# Mutating a minibinder against an aspartyl protease

The target is an aspartyl protease from unclassified Candidatus Kentron.

Target sequence: MGMFKKSVTVSNLFHMDKRFQADFWVDTGALYSFIPEDFLEEIHVEPTGKRNLILADGRTDTRLFGACNFEIDGFEEAVPCPIIFAPKASLFLLGATALENFGVGVDPISRDLKPILAVMGGFLASSGKAN

Starting minibinder sequence: DFDIEEAKKKFNIWSYENFNPQTGIRFLLLISDSKEKPKYEILELPGDTPEEKIKEALRKAVEKLQ

Co-folded model of the target and the binder:
Amino acid sequence: MGMFKKSVTVSNLFHMDKRFQADFWVDTGALYSFIPEDFLEEIHVEPTGKRNLILADGRTDTRLFGACNFEIDGFEEAVPCPIIFAPKASLFLLGATALENFGVGVDPISRDLKPILAVMGGFLASSGKAN
Amino acid sequence: DFDIEEAKKKFNIWSYENFNPQTGIRFLLLISDSKEKPKYEILELPGDTPEEKIKEALRKAVEKLQ
């Protein structure tokens, strides 16, 4: 128990007008965020690789892997986050790598995301590192 | 020897970098927003990755962006 949702606007890294909004389950047990592949195809996300996911029964599921800009409700800056192309009709999961890229953690009392004090100074700088 | 900063200037590459202390993984996103074909590459490197292996991974990622 303790799962909650956050509204996330997901956009194509190269075309900010290609985007959608969905409610994501916050799942600290998932390393990557998961988005149904049809939503990613709709906003023309190009994968850049694959990841092997180990299922509970030990079998491997190989999925396309890429990145999108995320805008999480309550946080103003768009942050690029890795994503897995999940099967159609799968849940939208907001995984550990996205939370870390935003510099936030789960507050179980408020059932919301809040900044992590241990990395507070670095997260504001990490939202956009200039060349 | 490979120099990432020279490559980024030469090829007009943007980068985003984050280190996740809980997973121990360094996340690097390289973006080439060239007019011909915008591309990006993601590197996920353990935090204890030797510098020479980081340079090789960056070199390969830049090659893929070309």

All structures and binding outcomes described here are computed predictions, not measurements.

## E to D at position 17, D to V at 33, I to E at 42

With these three mutations, the minibinder is expected to be a much weaker binder. Its I42, on the third strand, lies against target T48, F65, G66 and A67, while its E17 and D33 only graze the target. The mutant cannot be placed reliably, but burying a charge beside the target's F65 ring is a plausible cost. The starting sequence remains the working design.

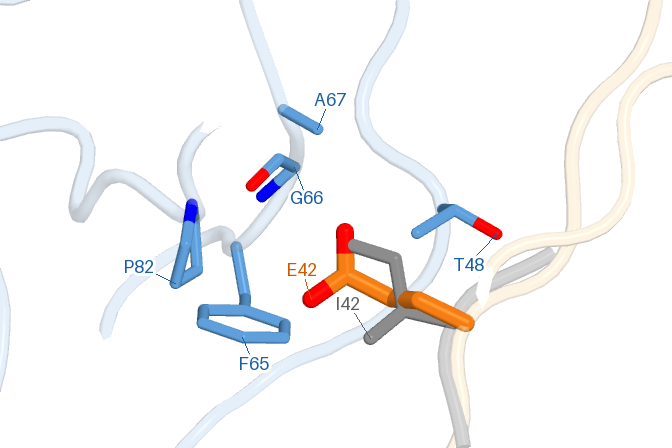
I to E at position 42, overlaid on the earlier pose, with the old side chain gray, the new one orange and target residues, including T48 and F65, blue. Here and below, any dashes link polar atoms that lie close in one sampled model; the discussion ignores those that don't recur across predictions.

## K to L at position 8, Y to F at 16, Y to F at 40

This design is also predicted to bind much more weakly. Both binder tyrosines hydrogen-bond to the target's backbone, Y16 at N101 and Y40 at E46 and A67, and binder K8 touches target N131. Phenylalanine keeps each ring but drops its hydroxyl. With no dependable pose, the loss cannot be assigned to any one mutation.

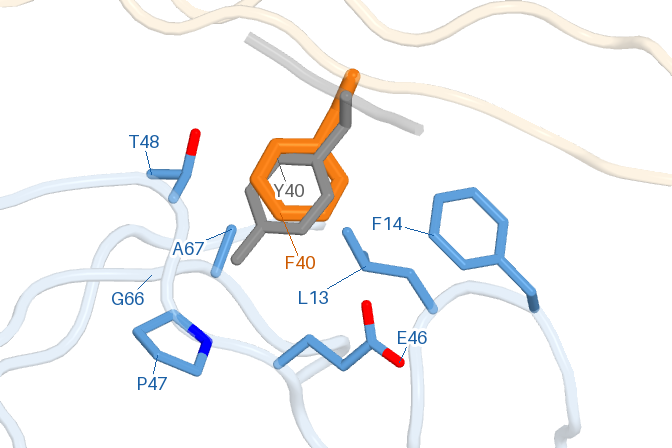
Y to F at position 40, near target F14, E46 and A67.

## S to G at position 15, N to Y at 18

A weaker binder is expected from this pair. Binder S15 has little target contact, while N18 hydrogen-bonds to target N101. Glycine may loosen the first strand, or tyrosine may be too bulky for the loop, though the mutant's placement is uncertain.

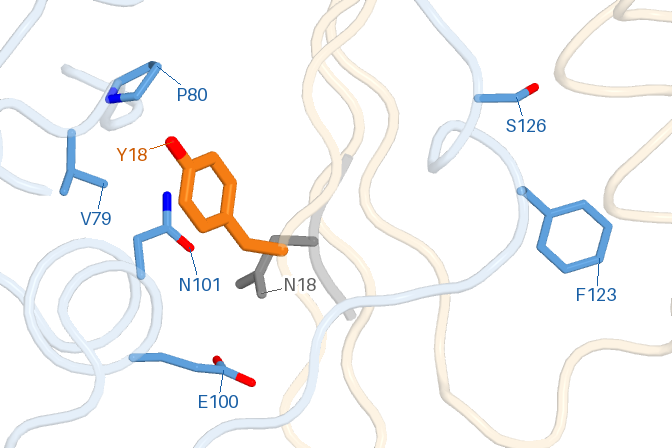
N to Y at position 18, near target E100 and N101.

## E to A at position 17, I to L at 31, Y to R at 40

The prediction is a much weaker binder. In the working design, Y40 nestles among target L13, F14, T48, G66 and A67, with binder I31 also against F14 and binder E17 at the margin. No trustworthy pose emerges, but a flexible, charged arginine seems a poor substitute for a ring in this partly hydrophobic site.

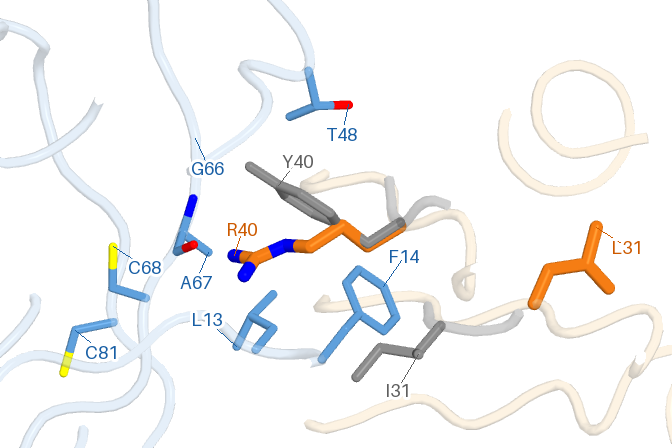
Y to R at position 40 and I to L at 31, overlaid on the earlier pose beside target L13 and F14.

## Y to F at position 40, I to R at 42

Together these are expected to weaken binding greatly. The mutations remove the hydroxyl from binder Y40 and put a charge where binder I42 meets target F65. Either could disrupt the third strand's fit, and the modelled complex is too uncertain to say which.

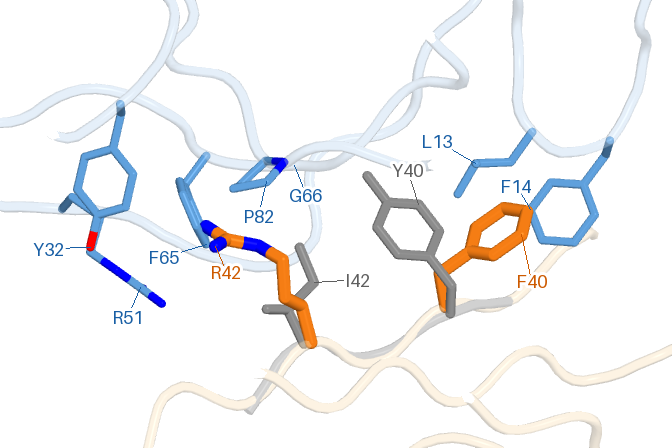
Y to F at position 40 and I to R at 42, overlaid on the earlier pose near target F14, R51 and F65.

## Y to F at position 16, N to P at 18, S to D at 32

This design is expected to be a much stronger binder, and it becomes the working design. Binder F16 gives up the tyrosine's hydrogen bond to the target N101 backbone, keeps contact with P80, S127 and G128, and now rests against V79 and N101. Binder P18 loses the asparagine's bond to target N101 and only skims E100. Binder D32 makes no lasting contact, where serine brushed target F14.

The binder also shifts. Its I13 forms a backbone-to-backbone hydrogen bond with target A130, which its K8 also reaches, while its W14, N20 and Y40 lose packing against target N131, E100 and A67 respectively. A nonpolar ring may suit target V79 and P80, and proline may stiffen the binder's loop, but the gain belongs to the three mutations together.

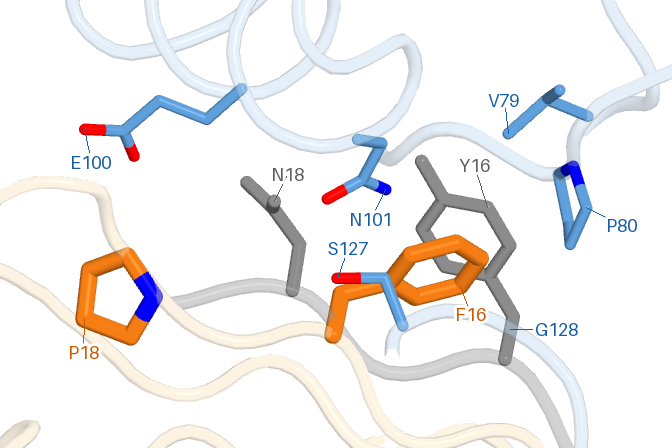
Y to F at position 16 and N to P at 18 near target V79, P80 and N101, with the old binder overlaid on the new pose.

## I to V at position 13, F to V at 16

Predicted binding falls far below that of the new working design. Binder V13 loses the isoleucine's packing and backbone bond with target A130. Binder V16 reaches only target N101, letting go of V79, P80, S127 and G128. Although binder W14 picks up V79, the smaller side chains probably leave this surface poorly filled.

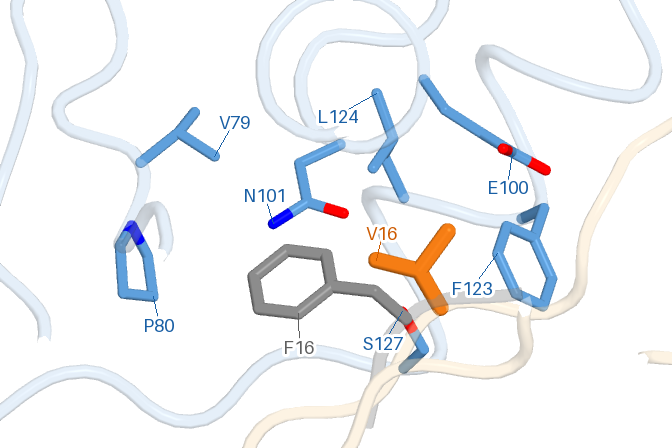
F to V at position 16, near target V79, P80 and N101.

## F to Y at position 16, E to R at 44

This combination is expected to be a much weaker binder. Binder E44 forms a salt bridge with target R51, so arginine would bring two positive charges together. The restored hydroxyl at binder position 16 may also fit the shifted arrangement poorly. No reliable structure is available to check either idea.

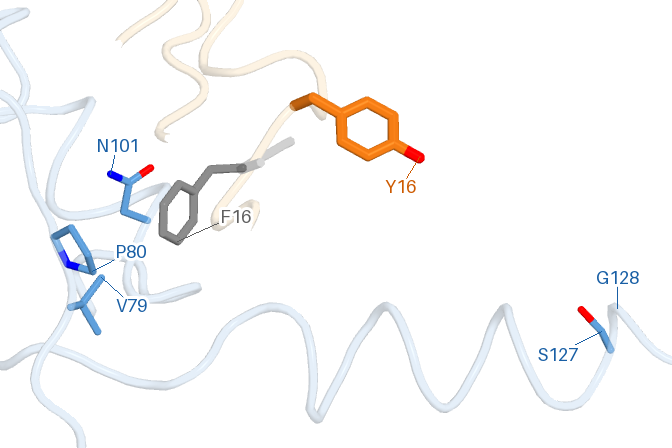
F to Y at position 16, near target P80, N101 and S127.

## E to I at position 41, E to R at 44

Much weaker binding is predicted here too. Binder position 41 only brushes target T48 with either side chain. Binder R44 keeps the hydrogen bond and packing with target Y32, but now sits close to the like-charged R51. Repulsion is a likely contributor, and farther away, binder I13 and S15 lose their backbone bonds to target A130 and G128.

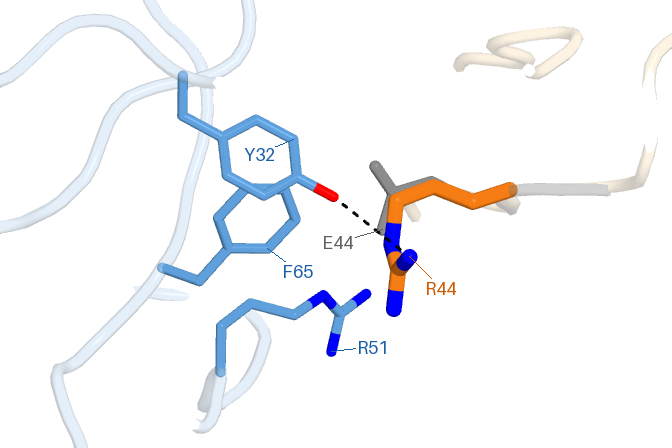
E to R at position 44, with target Y32, R51 and F65.

## E to D at position 17, Y to R at 40

The expected result is a much weaker binder. Aspartate shortens binder E17, which now touches target A125, and arginine replaces the ring that lies against target L13 and F14. The new contacts are unresolved, but the result echoes the earlier design with arginine at position 40.

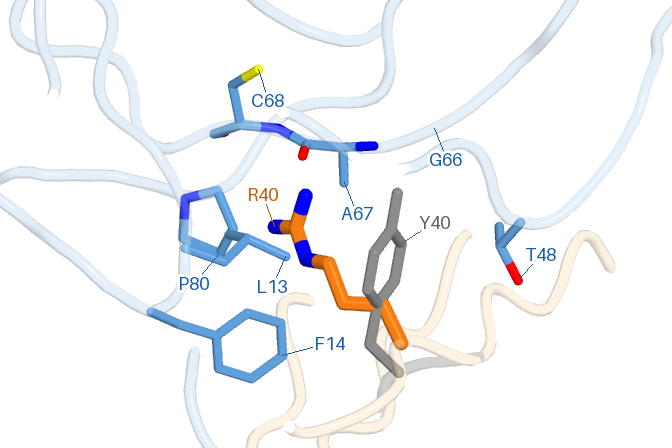
Y to R at position 40, overlaid on the earlier pose among target L13, F14 and A67.

## P to Y at position 38, Y to F at 40

This pair is computed to bind far more weakly. Binder P38 rests against target F14, and tyrosine there could reshape the loop. Binder F40 again lacks a hydroxyl to offer the backbone of target E46 and A67. Without a credible pose, both explanations stay open.

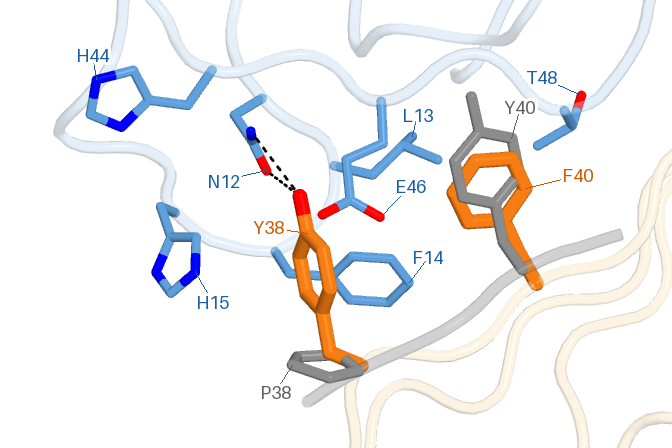
P to Y at position 38 and Y to F at 40, near target L13, F14 and E46.

## F to N at position 16, F to L at 27, E to N at 41

The design is expected to be a weaker binder. Binder N16 trades the ring's broad packing for hydrogen bonds with target E100 and, through its backbone, N101. Binder L27 keeps target P82 and adds Y32 and T97, while position 41 stays peripheral. The pose shifts, and binder K8 and I13 lose hold of target A130. The new contacts apparently do not repay these losses.

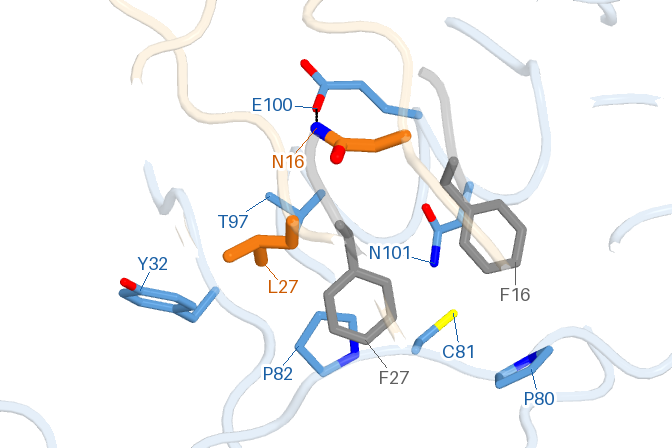
F to N at position 16 and F to L at 27, near target Y32, P82, E100 and N101.

## F to L at position 16, F to Y at 27

A large drop in predicted binding follows. Binder L16 retains only target N101, whereas Y27 extends from target P82 to Y32 and T97. Leucine is hydrophobic, so its lost contacts suggest that position 16 needs a ring's breadth as well as nonpolar character, though the hydroxyl added at 27 may carry its own cost.

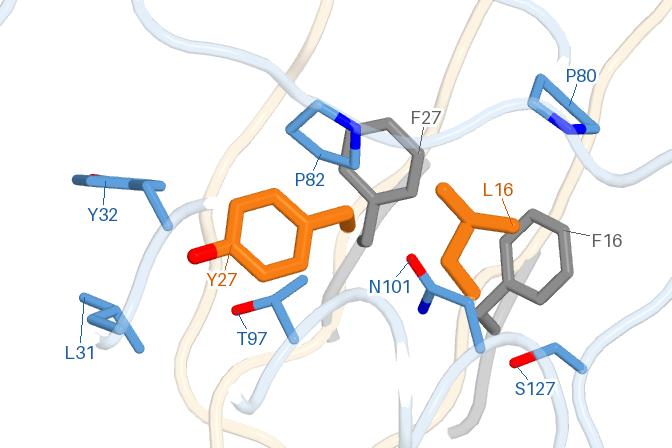
F to L at position 16 and F to Y at 27, near target Y32, P82 and N101.

## I to V at position 42, E to Q at 44

These mutations are expected to give a much weaker binder. Binder V42 still meets target T48 and F65 but no longer reaches G66 and A67. Binder Q44 keeps target Y32 and replaces the salt bridge to R51 with a hydrogen bond. Elsewhere, binder S15 and F19 lose backbone hydrogen bonds to target G128 and E100. The modest local changes do not fully explain so large a drop.

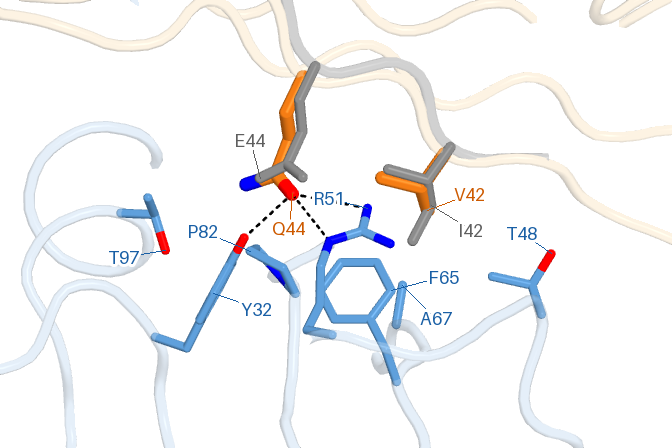
I to V at position 42 and E to Q at 44, near target Y32, T48, R51 and F65.

## E to Q at position 41, E to L at 44

A stronger binder is expected, and both mutations join the working design. Binder Q41, like the glutamate, hardly meets target T48. Binder L44 gives up the hydrogen bond to target Y32 and the salt bridge with R51, and instead fits against Y32, R51, F65 and P82. Those rings and the arginine's carbon chain offer a nonpolar surface, which plausibly suits leucine, although its effect is not isolated.

The backbones of binder K8, F11 and I13 also gain hydrogen bonds to target N131, while binder I42 loses touch with target A67.

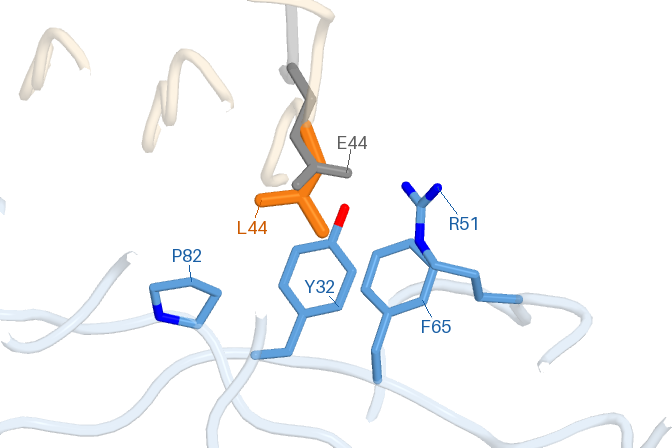
E to L at position 44, with target Y32, R51, F65 and P82.

## Y to K at position 40, E to R at 51

Against the updated working design, this one is predicted to be a much weaker binder. Lysine cannot reproduce the flat ring and hydroxyl of binder Y40, and arginine reverses the charge of binder E51, a helix residue lying against target F123. The complex is not modelled with confidence, so either may contribute.

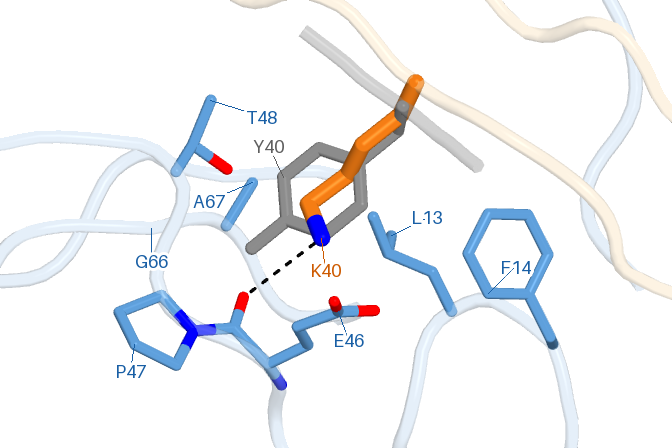
Y to K at position 40, near target F14, E46 and A67.

## F to L at position 16, I to V at 25

Binding is expected to be much weaker. Binder L16 touches target N101 and A130 but loses V79, P80, S127 and G128. Binder V25 withdraws from target L31, Y32 and T97, leaving a faint contact with E100. The pose shifts and binder K8 releases target N131, suggesting that smaller side chains here unsettle the wider interface.

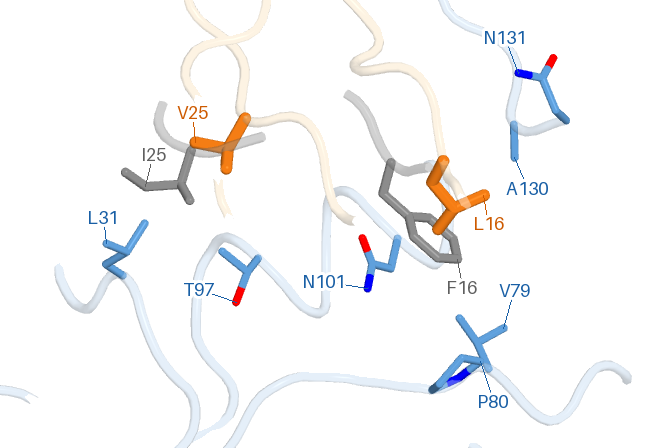
F to L at position 16 and I to V at 25, near target L31, P80, T97 and N101.

## F to M at position 11, F to Y at 16, F to L at 27

This trio yields a much weaker predicted binder. In the working design, F11 bonds through its backbone to target N131, F16 covers target V79 and P80, and F27 lies on target C81 and P82. Removing two rings and making another more polar may disturb the packing, but the mutant has no well-defined placement to inspect.

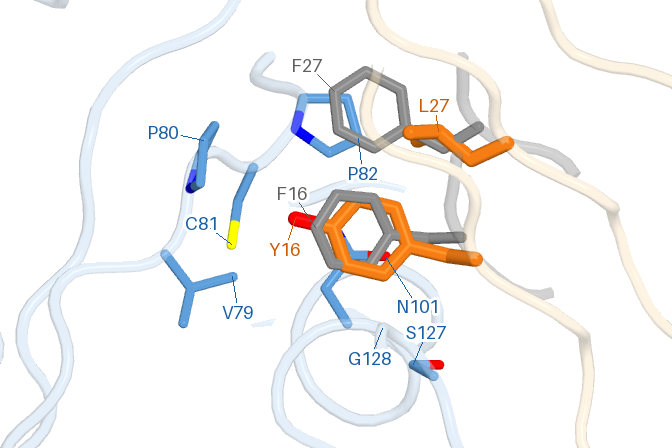
F to Y at position 16 and F to L at 27, near target V79, P80, C81 and P82.

## N to Q at position 12, K to L at 39

The design is expected to be a much weaker binder. Binder N12 rests against target K129, and binder K39 scarcely reaches target F14. No convincing pose is found, and these limited contacts do not explain the loss.

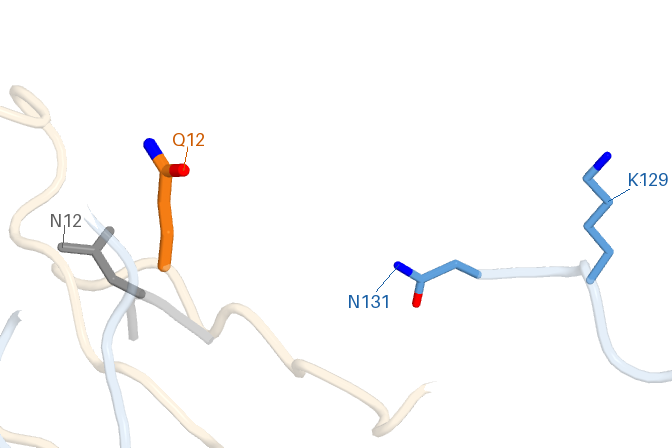
N to Q at position 12, near target K129 and N131.

## The resulting design

The best design overall carries Y to F at position 16, N to P at 18, S to D at 32, E to Q at 41 and E to L at 44. Its interface is confidently modelled, and it is expected to be a much stronger binder than the starting sequence.

Final sequence: DFDIEEAKKKFNIWSFEPFNPQTGIRFLLLIDDSKEKPKYQILLLPGDTPEEKIKEALRKAVEKLQ

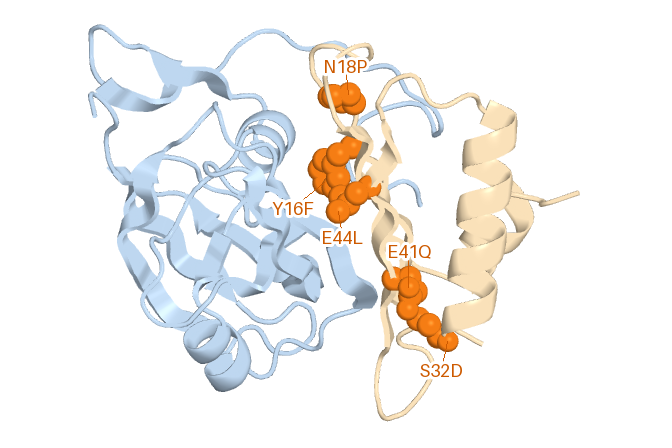
The whole final complex, with the target pale blue, the binder pale orange and side chains that differ from the start as orange spheres.

## What this target wants from a binder

On the binder's third strand, the predictions favor tyrosine at position 40, with its ring against target L13 and F14 and its hydroxyl bonded to the backbone of E46 and A67. They favor isoleucine at 42 beside target F65, and leucine at 44 against target Y32, R51, F65 and P82.

On the first strand, they favor phenylalanine at 16 over target V79 and P80, along with backbone pairing from binder I13 and S15 to target A130 and G128. Hydrophobic binder residues I25 and F27 extend the interface across target Y32 and P82, and the binder's helices gather around target F123.

Designs predicted to bind more weakly include those that replace Y40, put a charge or a shorter side chain at 42, place arginine at 44, or remove the ring at 16. Because these mutations always come with others, they are patterns to avoid, with their individual costs unknown.